The binder covered a largely helical surface of a bacterial DUF3291 domain-containing protein, where aromatic and aliphatic side chains lay alongside a few basic ones and neighbouring loops completed the patch. The binder was a nanobody (VHH), and each mutant was built from, and compared with, the best design so far, called the template. All structures and outcomes were computed predictions, and none was confirmed by experiment.

Target sequence: MPVVSVTRLRLRSAWFLPAFLFHAIRSQLQSKRAAGNISTQVLNDANLAFWTLTVWRDKDAMRAYMISGAHKTAMPKLMAWCDEAAMADWTQDHPAPPSWADAHKRLIAEGRRSKVRQPSRRQLDFVIPPPRA

Starting nanobody: QVQLVEYGGGSVQAGGYLRLSCVASGSISSESPMGWYRQAPGKERELVASILSIGFTLYADSVKGRFTISRDNAKNTVYLQMNSLKPEDTAVYYCAASPDFDPDKIYWGQGTQVTVSS

Residues were numbered sequentially along each chain, not by an antibody scheme.

## Mutant 1: P33Y and G35E

Two CDR1 swaps, P33Y and G35E, were made in the starting nanobody, which could not be placed reliably on the target, so the old residues had no assignable contacts. The pair underperformed in silico and was dropped. The mutant's placement was also uncertain, leaving no structural explanation.

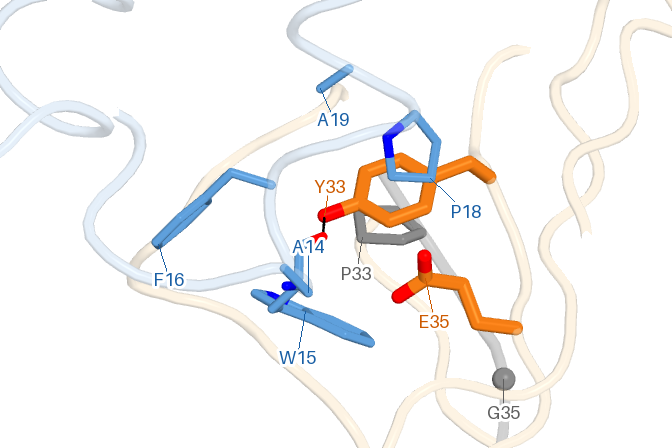
P33Y and G35E, with old side chains in gray, new ones in orange, and target residues A14, W15, F16, P18 and A19 in blue. Each close-up shows one of several predicted models, with close polar atoms joined by dashes; some don't hold up in repeat predictions, and the text doesn't count them.

## Mutant 2: G35W

G35W put the largest side chain in place of the same CDR1 glycine, whose partners were unknown. It was predicted to be deleterious and was not kept. No dependable binding mode emerged to show why.

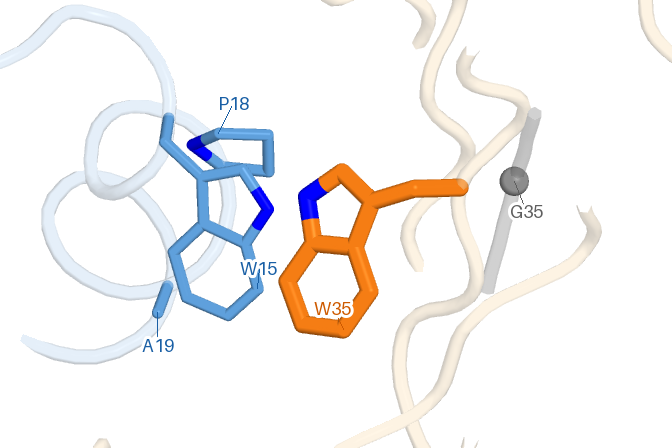
G35W near target W15, P18 and A19, with the old binder laid onto the new pose.

## Mutant 3: A96M

A96M lengthened a small CDR3 residue that likewise had no defined contacts. The calculation disfavored it, and the starting design remained the template. The complex was again too uncertain to interpret.

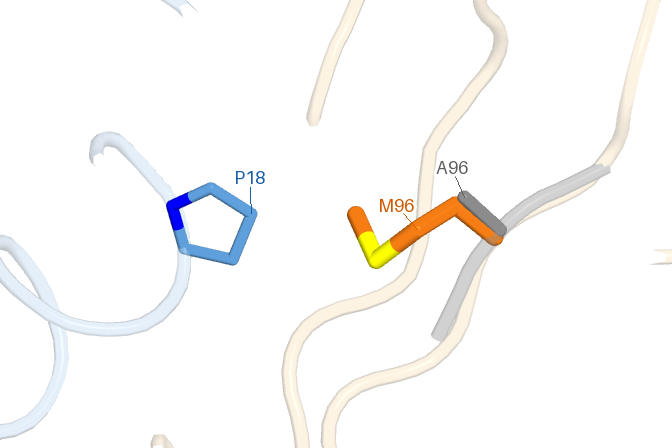
A96M near target P18, with the old binder superimposed on the new pose.

## Mutant 4: L58Y

L58Y exchanged a CDR2 leucine, with no established partners, for an aromatic residue. This swap was predicted to strengthen binding greatly, and the mutant became the template. The nanobody now took a well-defined position, with its Y58 against target A14, L17 and P18. The broad ring probably covered this nonpolar stretch of helix better than leucine could, helping to settle the binder in one orientation.

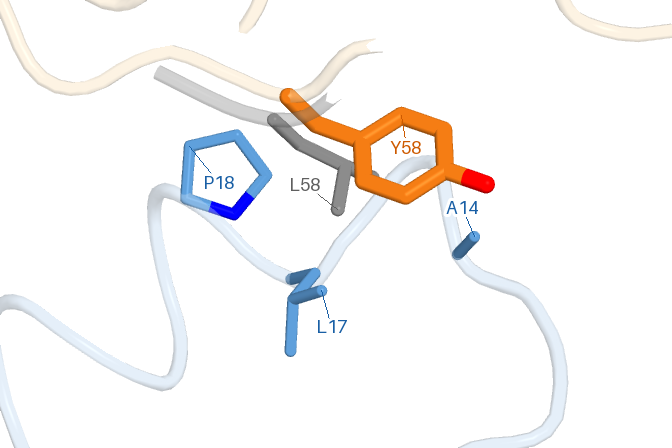
L58Y beside target A14, L17 and P18.

## Mutant 5: P33I and P103L

P33I and P103L replaced two prolines. In CDR1, P33 had rested on target W15, while in CDR3, P103 had touched target R12, F16, A80 and R117. The double mutant outperformed the template in silico, and both swaps were carried forward.

I33 reached target F16 and A19 as well as W15, whereas L103 had no consistent partner. Binder L52 gained contact with target F22 as binder E31 lost it, and binder I106 met target W15. Fuller nonpolar coverage of the helix may have explained the gain, but neither swap was tested alone.

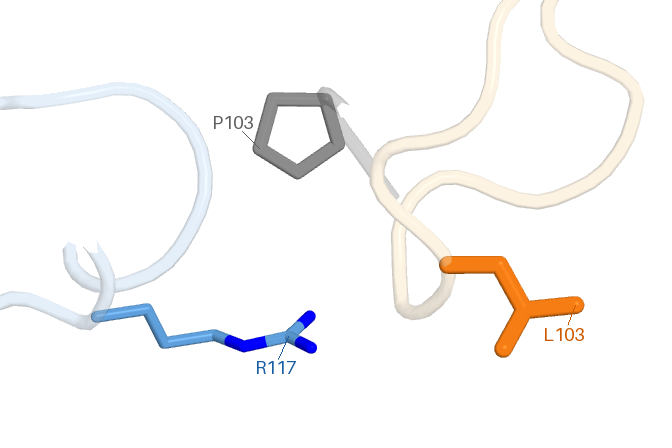
P103L near target R117, with the old binder laid onto the new pose.

## Mutant 6: S32N

S32N enlarged a CDR1 serine that made no lasting contact with the target. The calculation strongly disfavored it, and serine stayed. N32 found no partner either, and the salt bridge between binder D104 and target R117 disappeared. The effect was presumably indirect, perhaps through a shift in how CDR1 and CDR3 sat together.

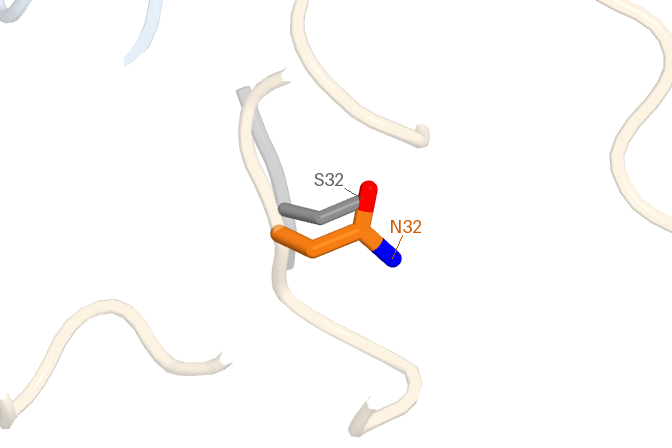
S32N, with no target residue close enough to draw.

## Mutant 7: E31M

E31M removed the charge from a CDR1 glutamate that formed a salt bridge with target K77. It was predicted to weaken binding substantially and was discarded. M31 did not engage the target, and other contacts shifted: binder I33 and S50 picked up target P18, but S50 lost its packing against target W15, binder Y58 left target A14, and binder D104 lost its hydrogen bond to target Q118. The charge pair may have helped keep the wider interface aligned.

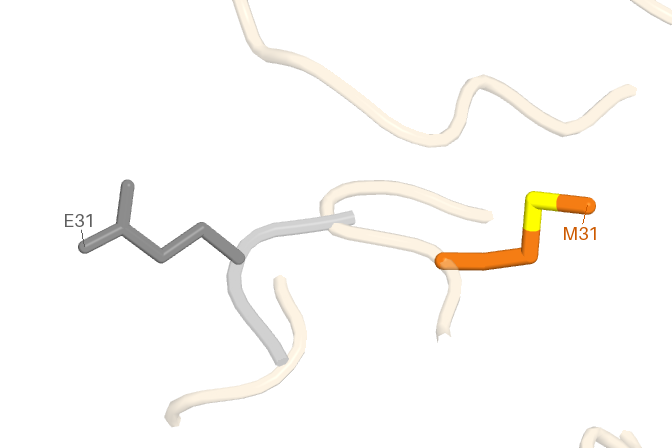
E31M, with the old binder overlaid on the new pose and no target residue near enough to show.

## Mutant 8: E31Y

E31Y replaced the same glutamate, the partner of target K77, with an aromatic residue. It underperformed by a wide margin in silico, so E31 was retained. Y31 made no stable contact. Binder Y58 gained target L21, but binder I33 lost target A19, and binder L47 and S50 no longer lay snugly against target W15. Two different uncharged replacements had fared alike, suggesting that the negative charge mattered in this template.

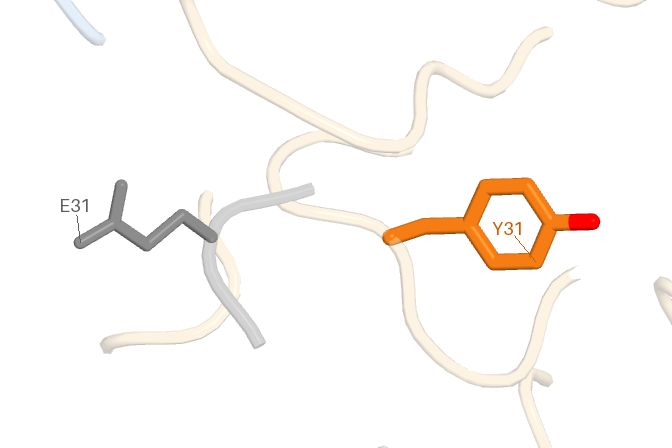
E31Y, with the old binder laid onto the new pose and no target residue within drawing range.

## Mutant 9: P99L

P99L changed a CDR3 proline that had no persistent contact with the target. The swap was predicted to be beneficial and entered the template. L99 also stayed clear of the target, but binder L103 now reached target K77, while binder I54 and I106 lost their contacts with target F22 and W15, respectively. Removing the proline may have let CDR3 settle differently, although these mixed changes did not clearly explain the gain.

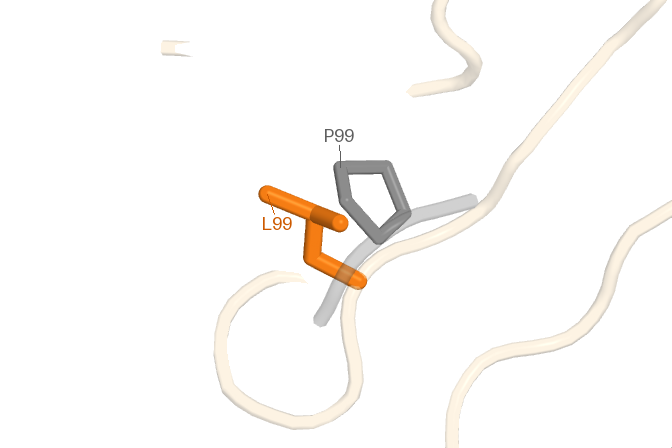
P99L, with no target residue close enough to show.

## Mutant 10: D100N

D100N turned a CDR3 aspartate, which only grazed target K77, into its neutral amide. It was predicted to weaken binding and was left out. N100 still brushed K77 and binder I54 regained target F22, but binder L103 lost K77, and binder S50 lost its hydrogen bond to the backbone of target W15. A negative charge near the lysine may have helped even without a salt bridge.

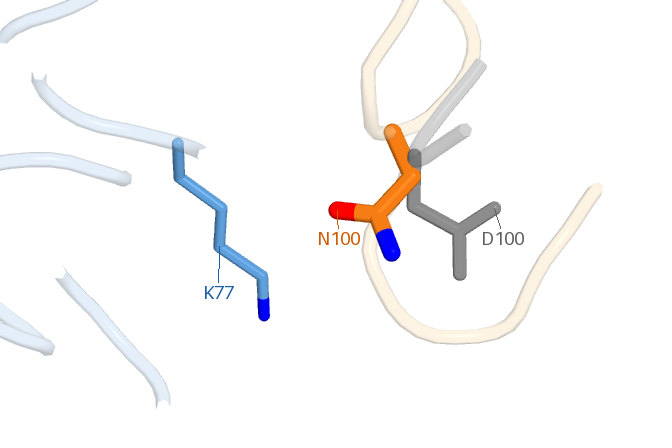
D100N beside target K77.

## Mutant 11: I33H and F56Y

I33H and F56Y made two nonpolar residues more polar. I33 in CDR1 had lain against target W15, F16 and A19, and F56 in CDR2 against target P18, L21, F22 and I25. The pair was predicted to be highly deleterious, and neither swap was kept. The nanobody could no longer be placed with confidence. Burying polar groups against these hydrophobic patches was probably costly, though either swap or both could have been responsible.

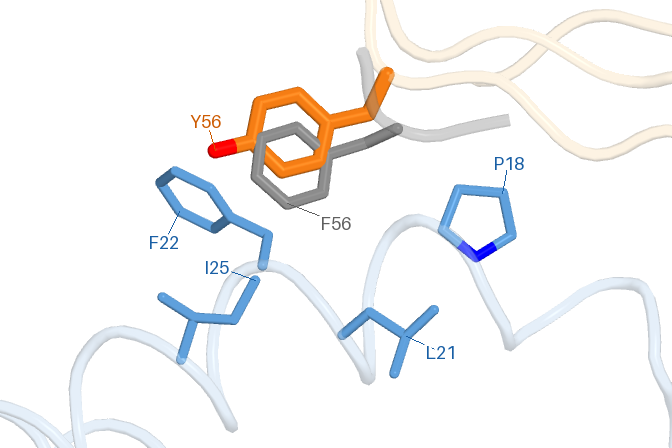
F56Y with target P18, L21, F22 and I25.

## Mutant 12: A96G and D104T

A96G and D104T both fell in CDR3. A96 had sat against target W15, while D104 had lain along target R117, forming a salt bridge with it and a hydrogen bond with target Q118. The calculation heavily disfavored the mutant, and the template stood.

G96 scarcely reached W15, although binder I106 regained contact with it. T104 still touched R117 but made neither polar interaction. Losing the methyl group beside the tryptophan and losing the charge beside the arginine were both plausible causes, and they could not be separated.

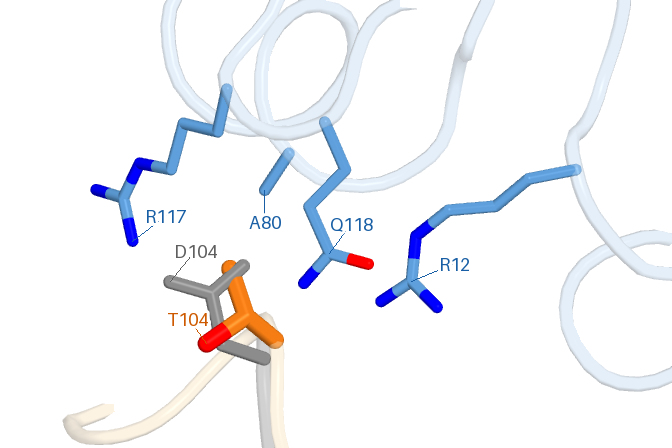
D104T with target R12, A80, R117 and Q118.

## Mutant 13: I54P

I54P introduced a proline at a CDR2 position that by then had no regular contact with the target. The mutant outperformed the template in silico and replaced it. P54 had no partner either, so contacts did not account for the result. Proline restricts the backbone and might have steadied the loop carrying binder L52 and F56.

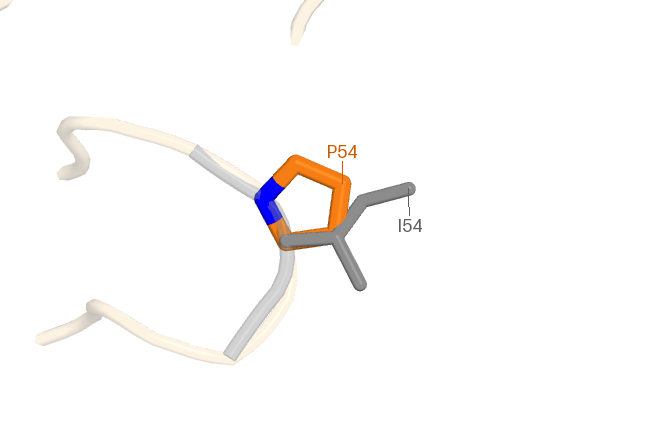
I54P, with no target residue near enough to draw.

## Mutant 14: S50R

S50R placed a long, charged side chain in CDR2, where serine had nestled against target W15 and hydrogen-bonded to its backbone. It was predicted to weaken binding sharply and was rejected. No reliable binding mode remained. Arginine was probably too large for this close-fitting spot, and the nonpolar target side chains nearby offered nothing to balance its charge.

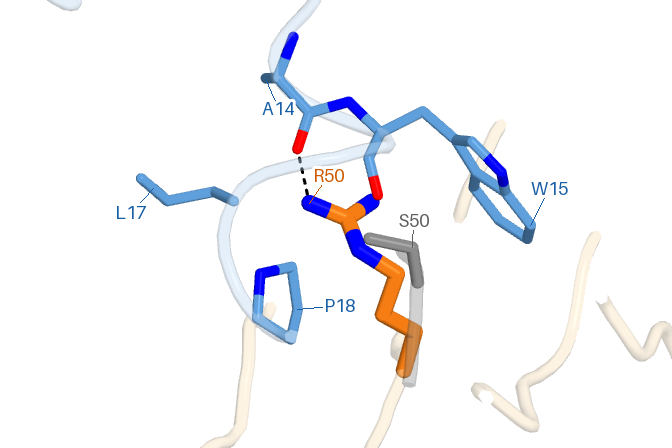
S50R with target A14, W15, L17 and P18.

## Mutant 15: L103R

L103R added a positive charge in CDR3, where leucine touched target K77 and A80. The swap was predicted to be neutral, and the template kept its leucine. R103 preserved both contacts while bringing its charge close to the like charge of K77. Its aliphatic stem may have stood in for leucine well enough to offset any repulsion.

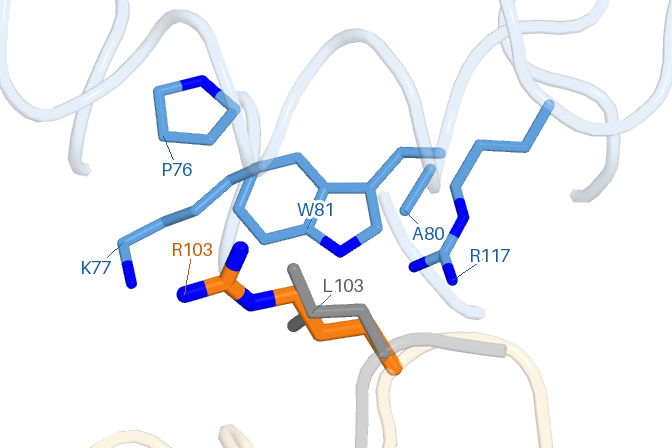
L103R with target P76, K77, A80, W81 and R117.

## The best design and the target's preferences

The best design was mutant 13, which carried P33I, I54P, L58Y, P99L and P103L. It far outperformed the starting nanobody in silico and had a confidently modelled interface.

Final sequence: QVQLVEYGGGSVQAGGYLRLSCVASGSISSESIMGWYRQAPGKERELVASILSPGFTYYADSVKGRFTISRDNAKNTVYLQMNSLKPEDTAVYYCAASLDFDLDKIYWGQGTQVTVSS

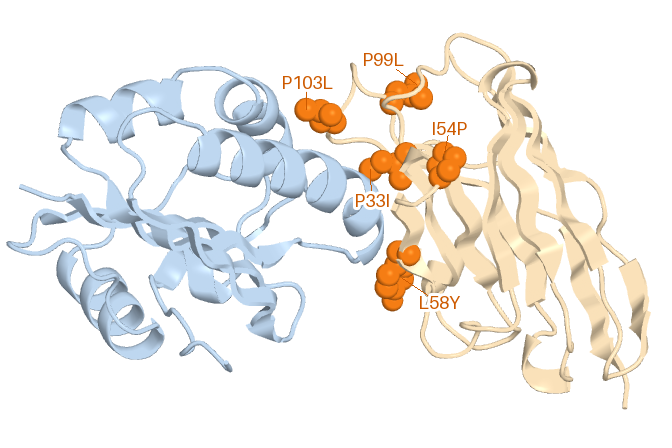
The whole final complex, with the target in pale blue, the binder in pale orange and the side chains that differ from the start as orange spheres.

The predictions favored a close, mostly nonpolar enclosure for target W15, built from binder I33, A96 and I106 and framework residues Y37 and L47, with the small S50 and S98 supplying hydrogen bonds. Along the same helix, from target A14 to I25, they favored large hydrophobic or aromatic side chains in CDR2: L52, F56 and Y58, the last being the clearest single gain.

Toward the target's basic residues, the calculations favored keeping the binder's acids. D104 paired with target R117, and replacing E31 or D100 was disfavored when each lay near target K77, although neither was among the final contacts. Binder position 103 accepted leucine or arginine. Loop residues without direct contacts also mattered, with proline preferred at 54, leucine at 99 and serine over asparagine at 32.

The predictions argued against a bulky, charged residue at binder position 50 and against neutralizing those acids. On the evidence of paired swaps only, they also argued against adding polarity at 33 and 56, or removing the side chain at 96 together with the charge at 104.